Interviewer: The target is xylan 1,4-beta-xylosidase from Bacillota, possibly a single domain: MFKITKWCAAITDSGKDETIAKKPKGLDYKFRLLDDDGIIYAYGYSDDNDSEEAFAPLDRYQPDYGCTEIQYKNPETGKYETL

The starting minibinder is: NEEEERIENAVMLFEYDVEELIDNGMGPLLRSPEGYEYREKLLDEMILLAKKYKMSKKAVNIAFDEAEKYLKSQGLLDEEFKEQIEEARKKASQ

The two are predicted to dock like this:
């Protein structure tokens, strides 16, 4: 399960799902969606960062925006790591 | 509690905006030969973001620690930039 918490300026408002400007309860893993040029399109939280289900945000929005990469934030280093 | 949640949310929004500003905009400029000039612009934007989200001193300290960590992860941090970040942290806490 995942929630989008920010749509970045690279995406127009048309067709966007609703966002929550609060950290979702029970979703501990920060992620972001990027295209092949490294442009960030969205941020969110997921409850899964290391199984097949960790790809769910990318699978959901790739058709909409052409995102090709999902990264999960390592909370100790601040580094985003490609799934 | 409500105060911890407010801090957490403000830090989240600040982090998103800083990362977007770097990765979708200023990153190439910061890496250029003129990158020193863009450090102050980035820090000014961070101060404005702290004001925009009405961040407490605690929230500012957490957010600036995370921003410094992010800059390090991007290869953008050196000792002089750390000192500049400390000055901006103080201004953002006023």

Designer: All structures and outcomes here are computed predictions, unconfirmed by experiment.

Interviewer: I need a binder at least as good as this one. Does N to F at position 24 clear that bar?

Designer: Yes, it is predicted to surpass it. On the binder's first helix, N24 rests against target I39 and I40 and hydrogen-bonds to the I40 backbone. Phenylalanine keeps only the packing against I40, and binder E15, D17 and E19 each lose a salt bridge. Binder L13 now reaches target A21, while binder E20 approaches the similarly charged target D17. A nonpolar ring may suit isoleucine, though these contacts hardly explain the gain. This mutant becomes the parent sequence.

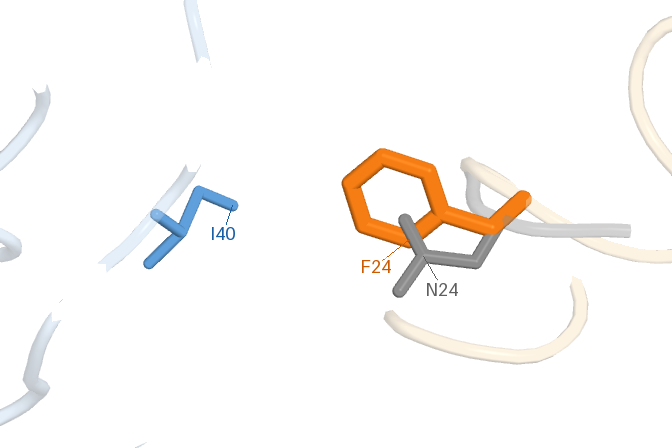
N to F at position 24 beside target I40, with the old binder overlaid on the new pose, the old side chain gray, the new orange and target residues blue. Each close-up shows one of several predicted models, with close polar atoms joined by dashes; the text goes by what most predictions agree on, which may be fewer bonds.

Interviewer: Does E to K at position 68 make the binder stick better?

Designer: No, predicted binding worsens. Neither side chain at this third-helix position steadily touches the target. Binder L13 gains contact with target T19, which leaves the decline unexplained.

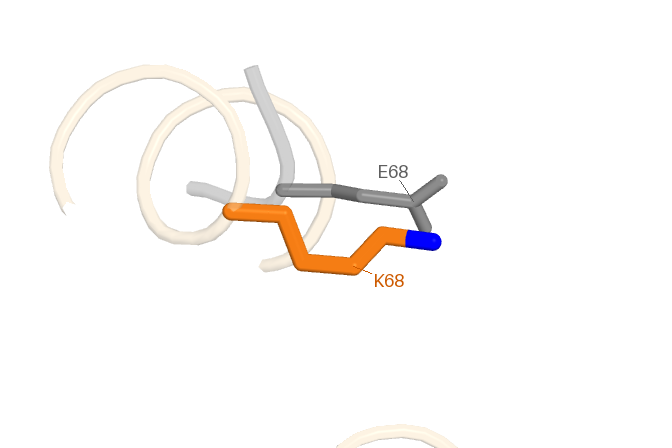
E to K at position 68, with no target residue near enough to draw.

Interviewer: Is L to F at position 13 beneficial, detrimental or neutral?

Designer: Strongly detrimental in the prediction. Both first-helix side chains lie against target A21, but neighbouring binder M12 loses its own contact there. The bulkier ring may disturb a close fit.

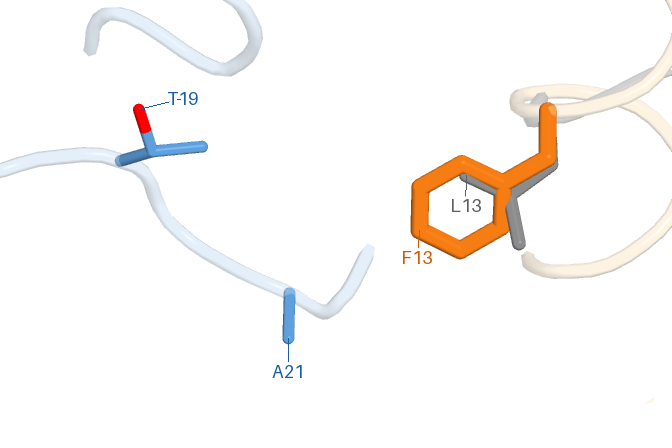
L to F at position 13, with target T19 and A21.

Interviewer: Does N to W at position 9 make the binder stickier?

Designer: No, it is modelled as far less sticky. On the first helix, N9 sits against target A21 and K22 and hydrogen-bonds to the backbone of target K23. The mutant has no reliable placement, perhaps because tryptophan cannot fit where a small amide meets the loop.

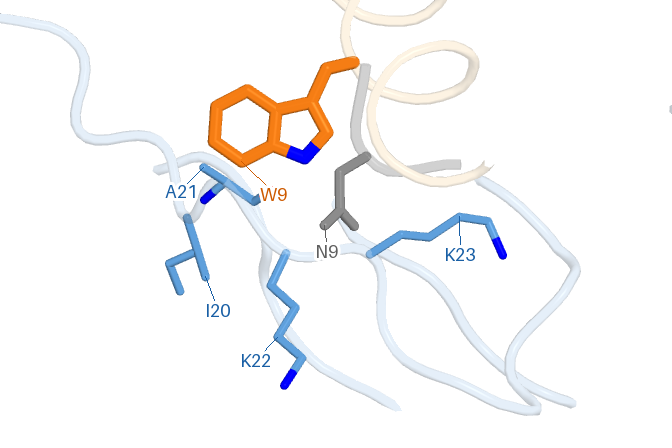
N to W at position 9, overlaid on the parent pose beside target I20 through K23.

Interviewer: Which way does affinity move with E to D at position 19?

Designer: Predicted affinity moves sharply downward. Like glutamate, aspartate at this first-helix position forms salt bridges with target K30 and K73 and hydrogen-bonds to target Y80. However, binder Y70 leaves target Y80 for G78 and K79, and binder K69 loses target G78. Keeping those bonds with a shorter side chain may force the third helix to shift.

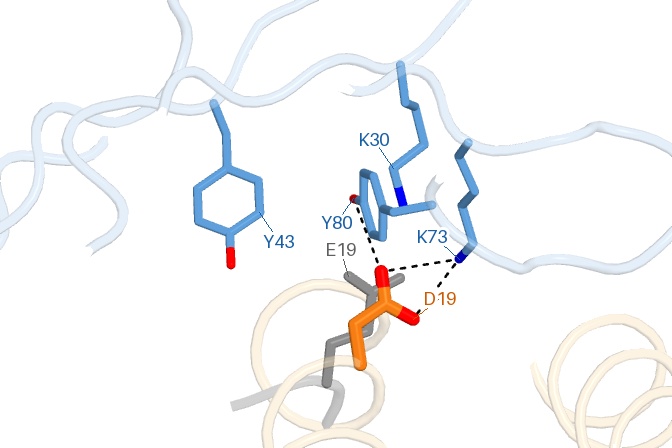
E to D at position 19, with target K30, Y43, K73 and Y80.

Interviewer: Does K to Q at position 69 disrupt association?

Designer: Yes, modelled association suffers greatly. Both third-helix side chains touch target T77 and G78, but the backbone hydrogen bond moves from target P75 to E76. Lysine's reach may matter, though so small a shift is an incomplete explanation.

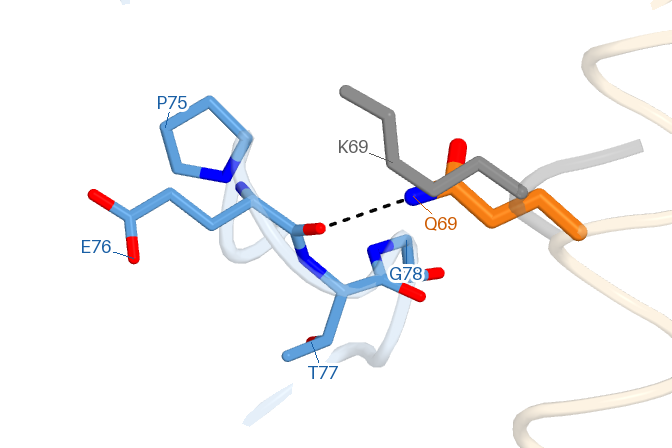
K to Q at position 69, with target P75 through G78.

Interviewer: Does E to F at position 5 at least match the parent sequence?

Designer: No, it is predicted to fall far short. Early in the first helix, E5 forms a salt bridge with target K25. Phenylalanine cannot pair with that charge, which may be why the mutant finds no convincing binding arrangement.

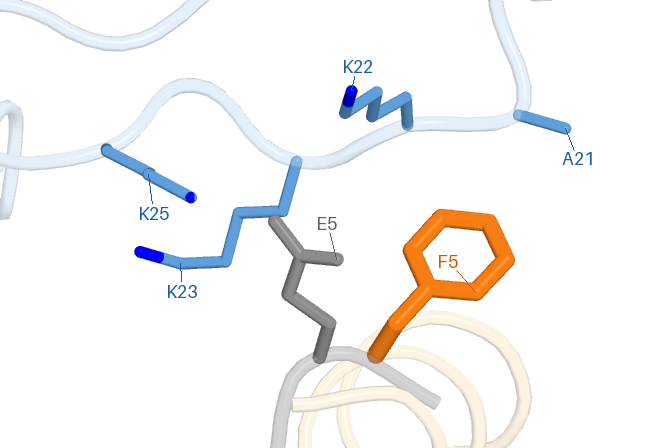
E to F at position 5, overlaid on the parent pose near target K23 and K25.

Interviewer: Would E to I at position 19 improve binding?

Designer: No, computed binding is much worse, and the binder's placement becomes uncertain. Isoleucine can neither pair with target K30 and K73 nor hydrogen-bond to target Y80. Together with the aspartate mutant, this suggests that both charge and length matter.

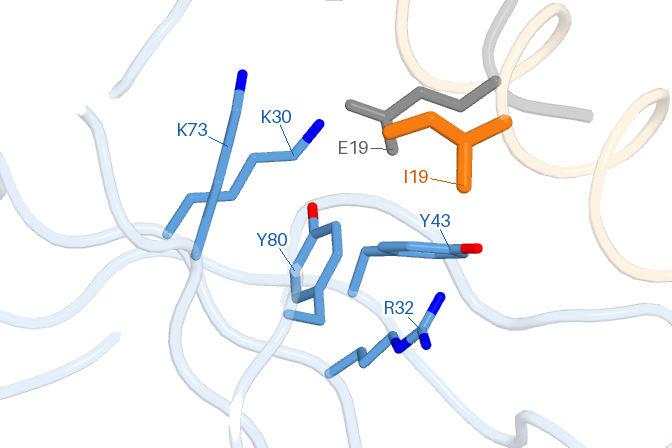
E to I at position 19, with target K30, R32, Y43, K73 and Y80.

Interviewer: How would you label K to R at position 69?

Designer: Highly detrimental to predicted binding. Arginine keeps the charge and the hydrogen bond to target P75, but trades contact with target G78 for E76, while binder L13 loses target A21. Positive charge alone seems insufficient, so lysine's slender shape may count.

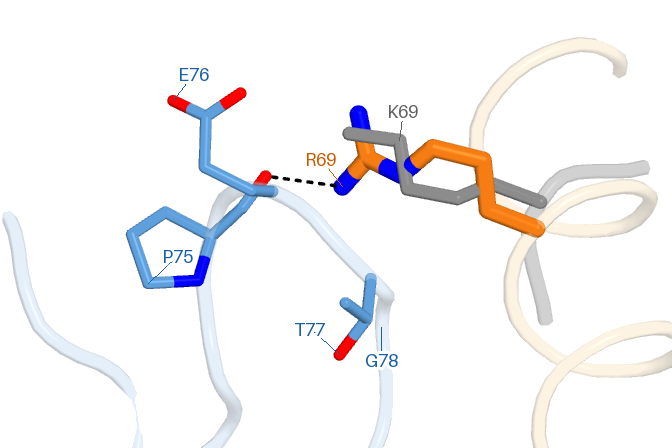
K to R at position 69, with target P75 through G78.

Interviewer: Is the binder stickier with M to Q at position 12?

Designer: No, it is expected to be much less sticky. From the first helix, M12 nestles among target T5, A21, K23 and Y45, whereas the mutant cannot be placed with confidence. Glutamine is similar in length but probably too polar for this patch.

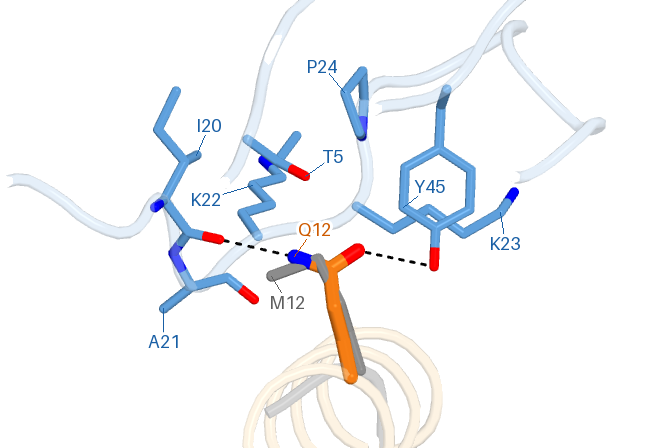
M to Q at position 12, with target T5, A21, K23 and Y45.

Interviewer: Where does affinity go with M to A at position 12?

Designer: Steeply downward in the prediction, again without a dependable complex. Alanine is nonpolar but presumably too short to fill the space methionine occupies between the target's strands and loop.

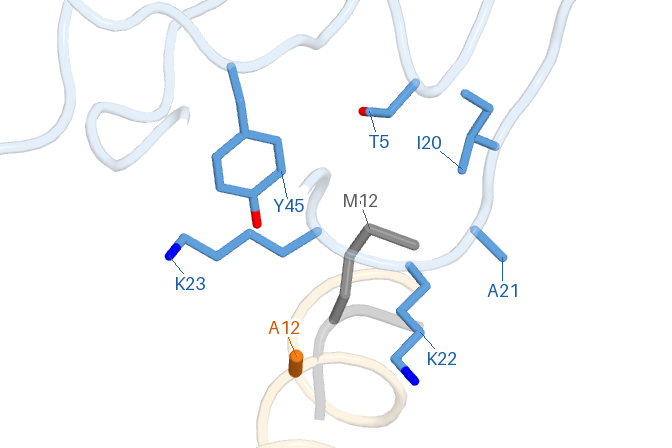
M to A at position 12, with target T5, A21, K23 and Y45.

Interviewer: Does E to Y at position 5 disrupt association?

Designer: Yes, predicted association is severely disrupted, and no trustworthy pose emerges. Tyrosine can hydrogen-bond, but like phenylalanine it is bulky and uncharged, so it apparently cannot replace the salt bridge to target K25.

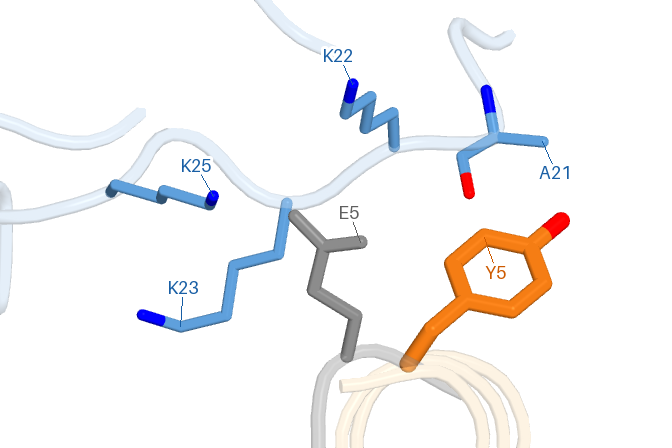
E to Y at position 5, overlaid on the parent pose near target K23 and K25.

Interviewer: Is Y to I at position 16 at least as good as the parent sequence?

Designer: No, its predicted binding falls short. In the first helix, Y16 hydrogen-bonds to target T5 and lies across T5, K6, T19 and Y43. Isoleucine touches only target K6. Binder E15 gains a salt bridge to target K73, and binder D23 reaches target I40 and Y43, but these seemingly cannot compensate for the ring and hydroxyl.

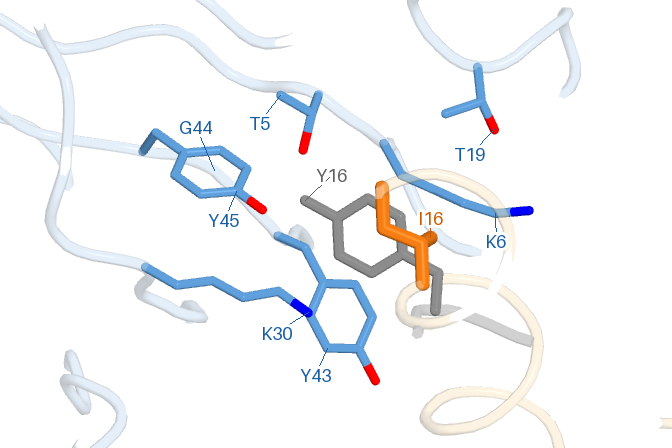
Y to I at position 16, with target T5, K6, T19 and Y43.

Interviewer: Does E to K at position 20 help the binder stick?

Designer: Yes, it improves predicted binding. This first-helix glutamate pairs with target K6 but sits near the negative target D17. Lysine gives up the K6 pairing and forms a salt bridge with D17, plausibly turning repulsion into attraction. It joins F24 in the parent sequence.

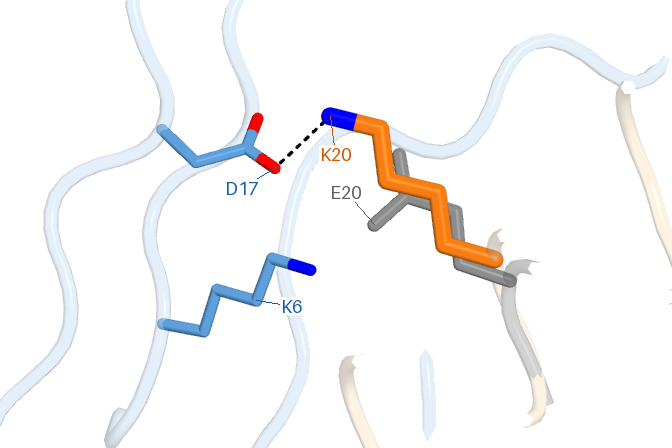
E to K at position 20, with target K6 and D17.

Interviewer: Choose a label for E to W at position 8: beneficial, detrimental or neutral.

Designer: Detrimental, by a large predicted margin. On the first helix, E8 leans against target K23, while the mutant's position on the target is unresolved. Tryptophan may crowd this lysine-rich loop, or the negative charge may be missed.

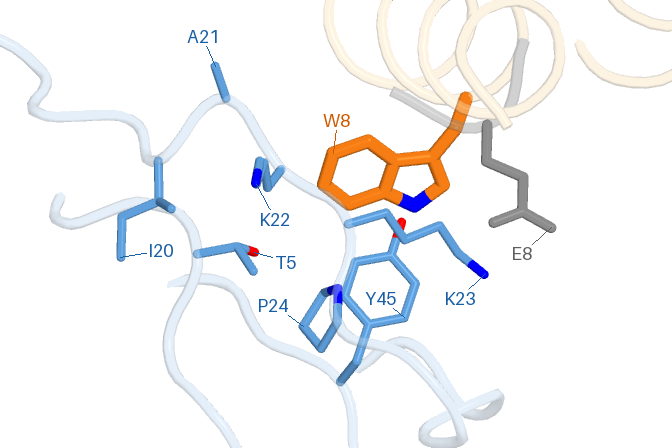
E to W at position 8, overlaid on the parent pose near target K22, K23 and Y45.

Interviewer: Does M to K at position 26 make the binder stickier?

Designer: Yes, it is modelled as stickier. M26, in the first helix, has no consistent target contact, and lysine lands near target R32, where repulsion is expected. Elsewhere, binder E15 gains a salt bridge to target K73, and binder Y53 meets target A21. Against that, binder K20 nears target K6, and binder E8, Y16 and F24 lose contact with target K23, K30 and I40, respectively. The benefit may be indirect, but the contacts do not settle it. The mutation is kept.

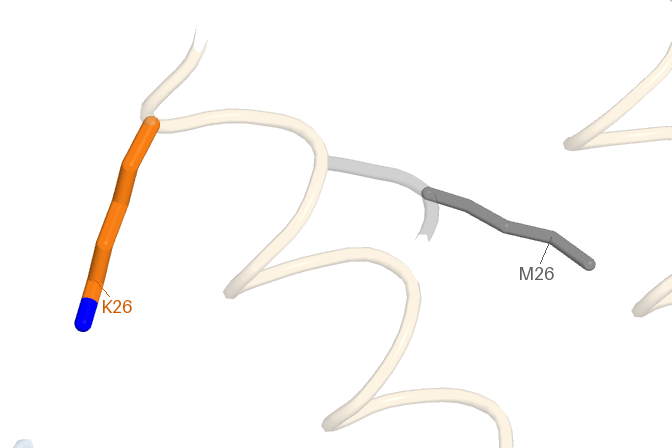
M to K at position 26, with the old binder overlaid on the new pose and no target residue near enough to draw.

Interviewer: Which design is best overall?

Designer: The one carrying K20, F24 and K26, which has a confidently modelled interface and is predicted to bind far better than the start: NEEEERIENAVMLFEYDVEKLIDFGKGPLLRSPEGYEYREKLLDEMILLAKKYKMSKKAVNIAFDEAEKYLKSQGLLDEEFKEQIEEARKKASQ

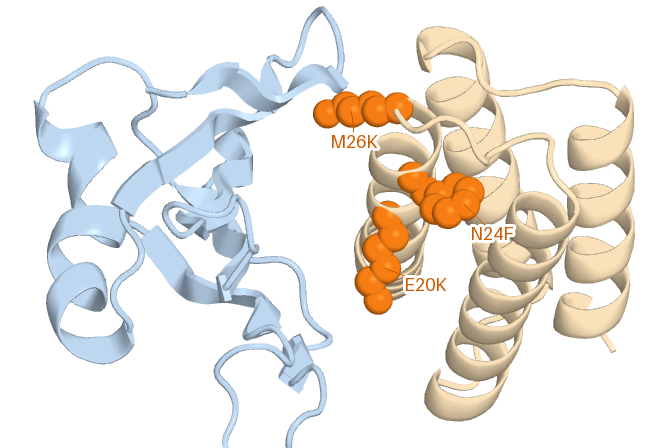
The whole final complex, with the target pale blue, the binder pale orange and the mutated side chains as orange spheres.

Interviewer: What does this target want from a binder?

Designer: The predictions favor a first helix that matches the target's charges around a closely packed centre. That means acidic E5 near target K25, E15 and the full-length E19 facing target K30 and K73, and positive K20 facing target D17. They also favor a small amide at position 9 for the target's loop backbone, a long nonpolar methionine at 12, leucine over phenylalanine at 13, and tyrosine's ring and hydroxyl at 16.

F24 and K26 are favored for less clear reasons. On the third helix, lysine is preferred to glutamine or arginine at 69, although it has no steady contact in the final complex. The predictions argue against large aromatics at positions 5, 8, 9 and 13, against shortening 12 or 19, and against making 12 polar or 19 nonpolar. Even away from the interface, reversing the charge at 68 is disfavored.